Interviewer: A tyrosine with arginines around it marks this site on a homeodomain-like domain-containing protein from Hymenobacter.

The target sequence is: MVLTKSVHPDPGMEPLTREQQIEALRKNLTVADQEKICARHHIGRATYYRIIQAFDLKNKVMLDIVQLAEANKQAADQRAEQAAASLKKLL

The starting 64-residue minibinder is: MTLAEMKARLAEMRKSMLADISIYEAASDAEVSPEIKRRMMRDLDRAFDAYDELQAIYFAVERQ

How do they meet?

Designer: The structures and outcomes here are all computed, not measured. The tyrosine is the target's Y49, contacted by M17 on the binder's first helix and F48, Y51 and D52 on its second. Nearby, binder acids pair with the target's positive charges: E25 with R50, D45 and D49 with R45, D52 with R26 and R45, and E62 with K27.

Interviewer: What does K7N do in the binder's first helix?

Designer: It ranks worse than the start. K7 only grazes the target's E23, yet with asparagine there is no reliable pose. Losing a positive charge near that acid may matter, but so faint a contact explains little.

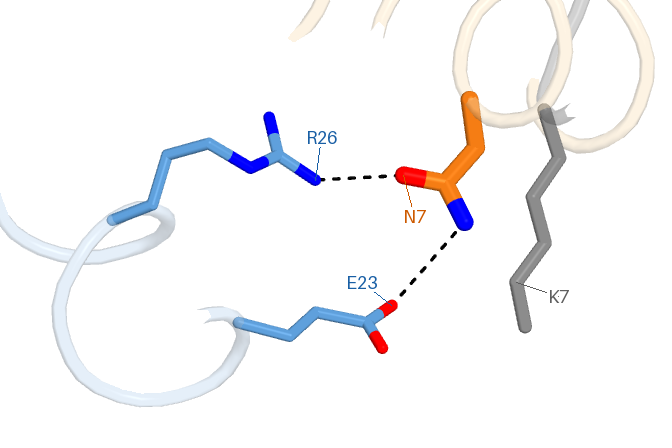
K7N is shown with the old side chain gray, the new one orange, and the target's E23 and R26 blue. These views use one predicted model apiece and draw its polar contacts as dashes; the text counts only contacts that most of the models share.

Interviewer: And Y58R, in the second helix?

Designer: This variant underperforms in silico. Y58 just brushes the target's E23. Arginine could in principle pair with that glutamate, but the binder's placement becomes uncertain, and the contacts don't say why.

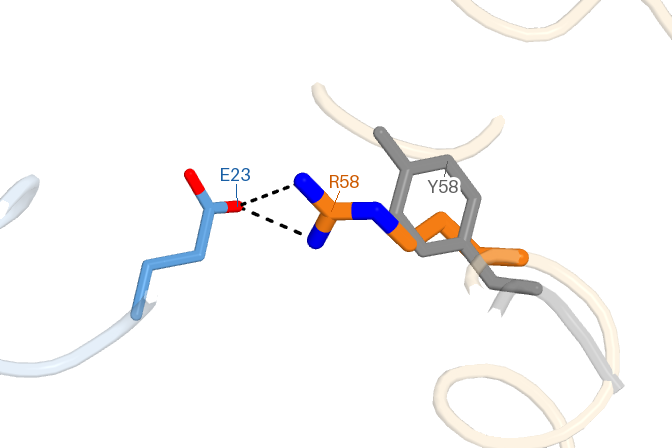
Y58R appears beside the target's E23.

Interviewer: What about E62M, near the end of that helix?

Designer: It ranks far worse. E62 forms a salt bridge with the target's K27, despite lying near the like-charged E23. Methionine is neutral, and the variant has no dependable pose. I infer that the attraction is worth more than relief from the repulsion.

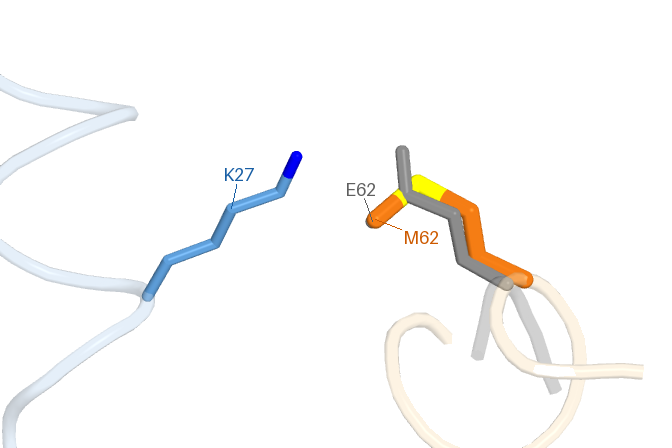
E62M is laid onto the earlier design's pose, with the target's K27.

Interviewer: How does E62P compare with the running best?

Designer: It is predicted to be damaging. Proline also removes the charge that pairs with the target's K27, and again no trustworthy pose emerges. It can disturb a helix too, but since methionine fares worse, the lost acid is the likelier common cause.

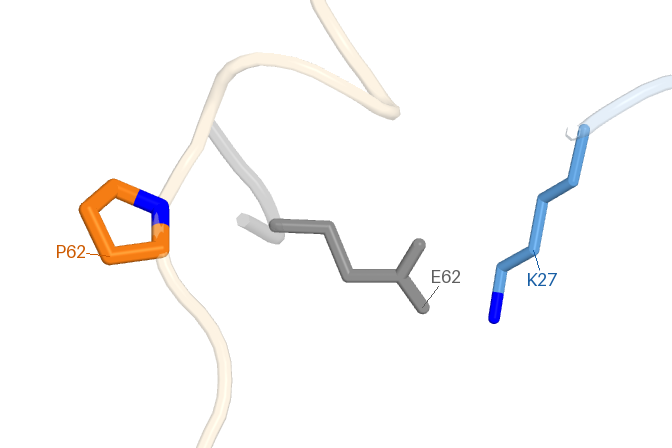
E62P is superimposed on the earlier design's pose, near the target's K27.

Interviewer: What happens with M41A, earlier in the second helix?

Designer: It is predicted to be tolerated, ranking about level, so the start remains the running best. M41 skims the target's A46, while alanine makes no lasting contact. The long side chain apparently adds little.

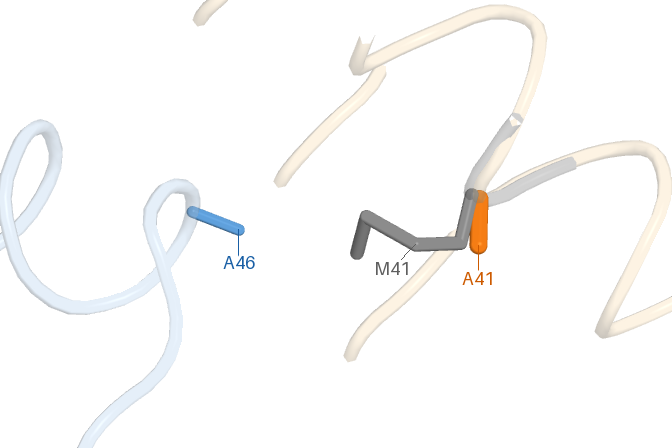
M41A is drawn with the target's A46.

Interviewer: And M17W, in the first helix?

Designer: That underperforms badly in silico. M17 rests against the target's Y49, and with tryptophan the binder cannot be placed confidently. A flexible methionine can mould itself to a ring, whereas the large, rigid indole probably lacks room.

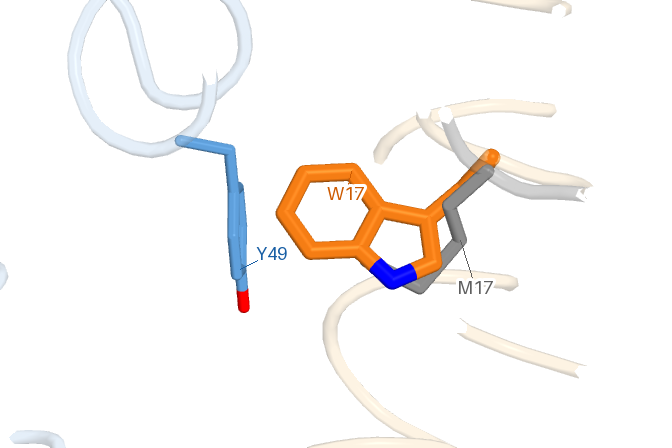
M17W is laid onto the earlier design's pose, beside the target's Y49.

Interviewer: What does Y51V do in the second helix?

Designer: It ranks far better and becomes the running best. Y51 leans on the target's Y49, whereas valine has no consistent target contact. Elsewhere, the binder's R14 trades its salt bridge with the target's E19 for one with E23, and lies against R26 despite their like charges. The binder's D52 loses its salt bridge to R26, and Q55 its hydrogen bond to that arginine. Removing a bulky ring may let the helices settle more comfortably, though the contacts alone don't explain so large a gain.

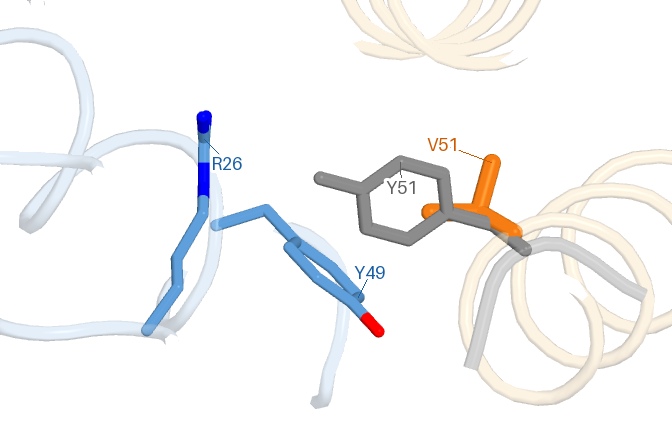
Y51V is shown with the target's R26 and Y49.

Interviewer: With V51 carried forward, what about its neighbour, D52E?

Designer: The ranking is essentially unchanged, and aspartate stays. Either acid forms a salt bridge with the target's R45 and a hydrogen bond with Y49. The longer glutamate gives up contact with V31, but hydrogen-bonds to Q34 and lies against Y49, seemingly an even trade.

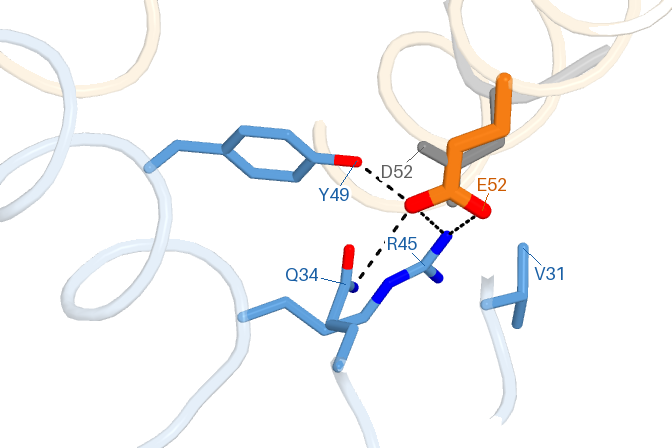
D52E appears among the target's V31, Q34, R45 and Y49.

Interviewer: And F48M, a helical turn earlier?

Designer: It outperforms the running best in silico and takes its place. Like phenylalanine, methionine nestles against the target's R45, A46 and Y49. The binder's L18 now reaches Y49, and its D45 gains a backbone hydrogen bond with R45. Meanwhile, its R14 loses the salt bridge to E23, and its R63 the hydrogen bond to K27's backbone. A more flexible hydrophobic side chain may simply fit this patch better.

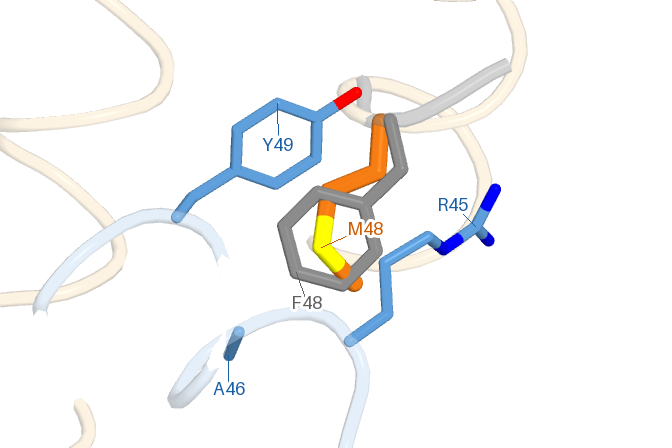
F48M is drawn against the target's R45, A46 and Y49.

Interviewer: What does D52E do with both V51 and M48 present?

Designer: It again ranks about the same and is not kept. Here aspartate already hydrogen-bonds to the target's Q34 and Y49 and pairs with R45. Glutamate preserves all that, exchanging packing against V31 for packing against Y49. The binder's R14 regains its bridge to E23, while its D45 loses the backbone hydrogen bond with R45. Either acid seems to serve.

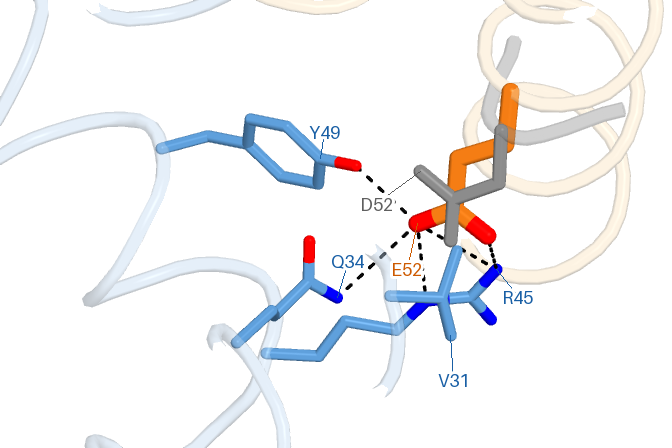
D52E is shown with the target's V31, Q34, R45 and Y49.

Interviewer: How does F59H fare, further along the second helix?

Designer: It ranks worse. F59 spreads across the target's E23, R26 and K27, but histidine keeps only K27. Those charged residues have nonpolar stems, which a phenyl ring probably covers better than a smaller, polar one.

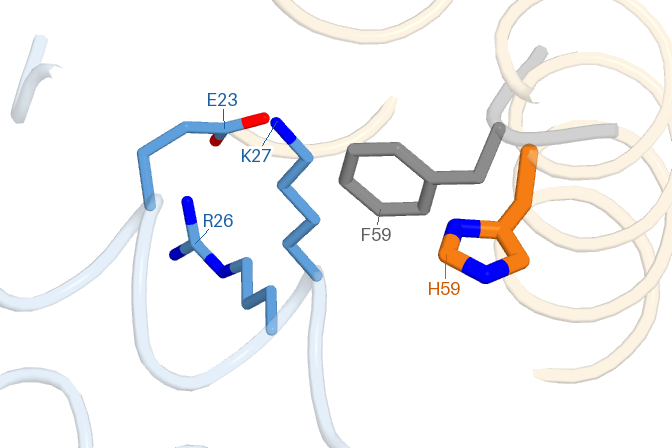
F59H appears with the target's E23, R26 and K27.

Interviewer: And Q55L, in the same helix?

Designer: That mutation is predicted to be severely damaging. In the running best, Q55 makes only glancing contact with the target's R26, yet leucine leaves the pose unresolved. A polar side chain may suit these charged surroundings, but that contact doesn't account for the size of the drop.

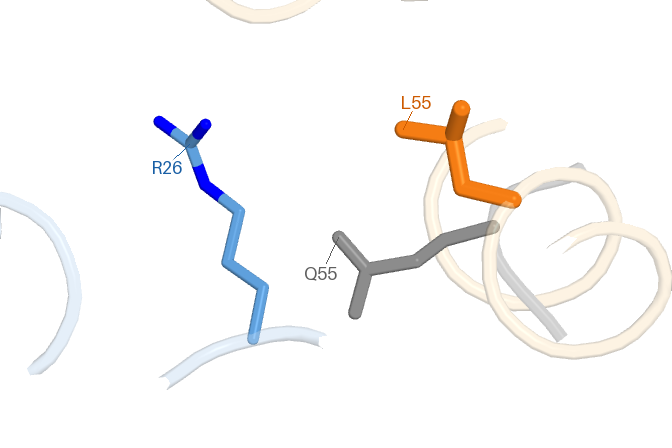
Q55L is overlaid on the earlier design's pose, near the target's R26.

Interviewer: What about A56D, next door?

Designer: It underperforms in silico. A56 has no persistent target contact, whereas aspartate touches the target's V31. The binder's F59 also loses contact with E23, and its E62 loses the salt bridge to K27. A charge against a hydrophobic valine is probably a poor exchange for those interactions.

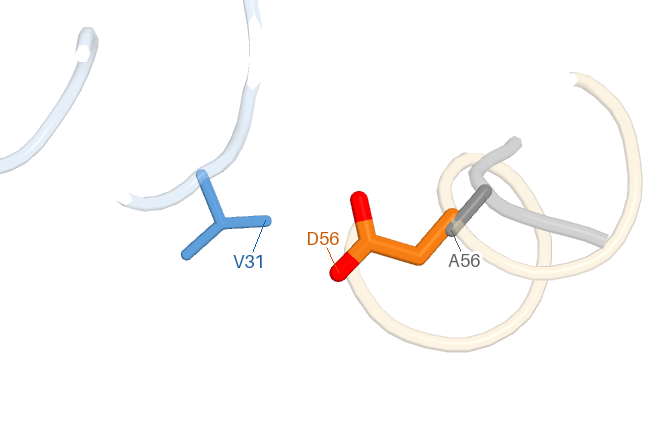
A56D is drawn beside the target's V31.

Interviewer: Back in the first helix, what does E25W do?

Designer: The variant ranks far worse. E25 lies along the target's R50 and forms a salt bridge with it, while tryptophan yields no convincing pose. An aromatic ring can stack on arginine, but here it apparently cannot replace the negative charge, and its bulk may interfere.

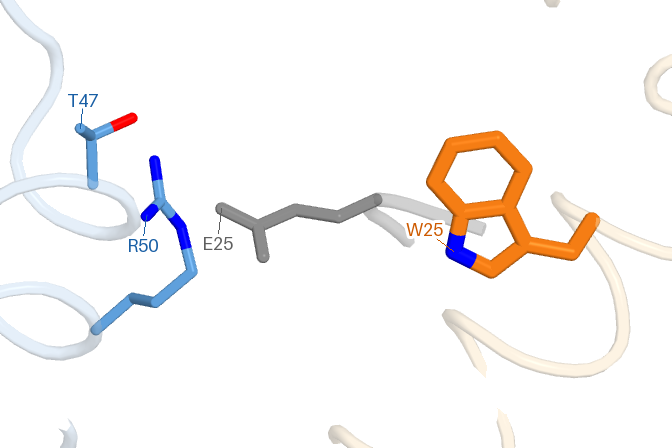
E25W is laid onto the earlier design's pose, with the target's T47 and R50.

Interviewer: And I21L, one turn before it?

Designer: It is predicted to be highly damaging. I21 sits against the target's A46, and with leucine the binder's position becomes unreliable. The two side chains are equal in size but branch differently, so I infer that exact shape matters opposite this small alanine.

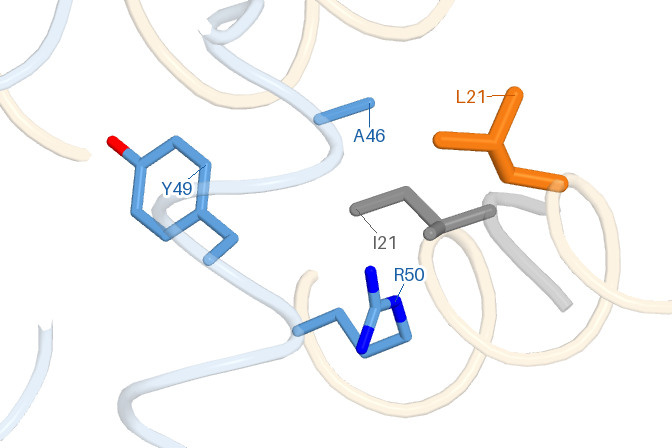
I21L is superimposed on the earlier design's pose, with the target's A46, Y49 and R50.

Interviewer: What happens with M48W, in the second helix?

Designer: It ranks worse, so methionine stays. M48 contacts the target's R45, A46 and Y49. With tryptophan the pose shifts, and the new residue meets the target's R26, Y48, Y49, I52 and Q53, with a backbone hydrogen bond to R26. The binder's R14 moves from R26 to Q53, its M17 also reaches Q53, and its L18 leaves Y49 and gains R50. The ring may be too large for the original seat, and its new contacts apparently don't compensate.

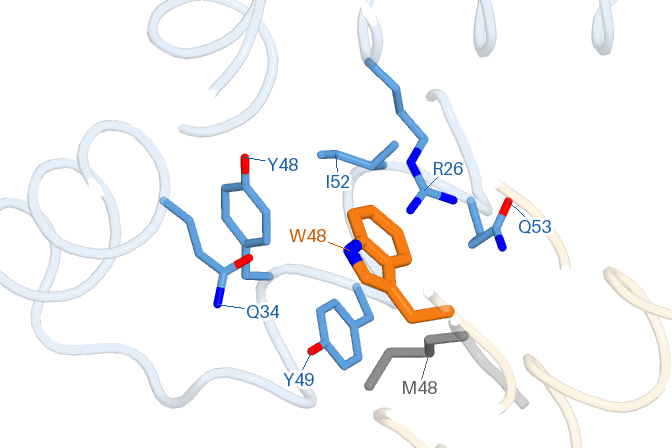
M48W is shown with the old binder laid onto the new pose, among the target's R26, Q34, Y48, Y49, I52 and Q53.

Interviewer: Which design is best overall?

Designer: The one carrying Y51V and F48M. It ranks far better than the start, and its interface is predicted with confidence.

Its sequence is: MTLAEMKARLAEMRKSMLADISIYEAASDAEVSPEIKRRMMRDLDRAMDAVDELQAIYFAVERQ

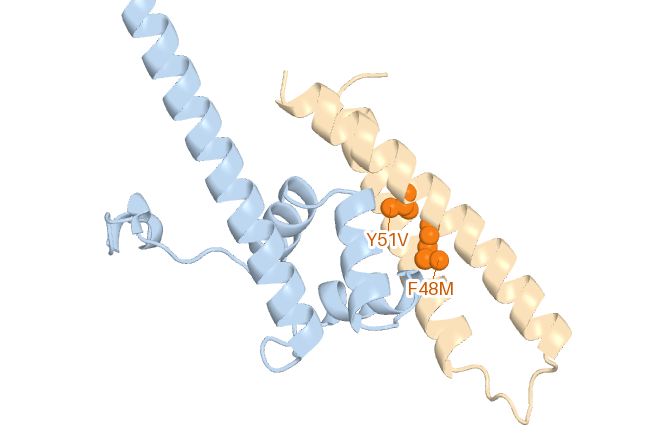
The whole final complex shows the target in pale blue and the binder in pale orange, with the side chains changed by F48M and Y51V as orange spheres.

Interviewer: So what does this target want from a binder?

Designer: The predictions favor a closely fitted hydrophobic centre bordered by acids. The binder's M17, L18, I21 and M48 cover the patch around the target's A46 and Y49, with isoleucine preferred over leucine at 21, methionine over either aromatic tried at 48, and valine over tyrosine at nearby 51. Further along, the binder's F59 supplies a nonpolar ring for the target's E23, R26 and K27.

Around these, they favor keeping the binder's E25 opposite R50, its E62 opposite K27, and its D45, D49 and either acid at 52 around R45. The roles of L18, D45 and D49 rest on modelled contacts alone.

They disfavor tryptophan at binder positions 17, 25 and 48, histidine at 59, aspartate at 56 and loss of the acid at 62. They also caution against treating lightly contacting residues as free to change: M41 tolerates alanine, but K7N, Y58R and especially Q55L are predicted to be damaging.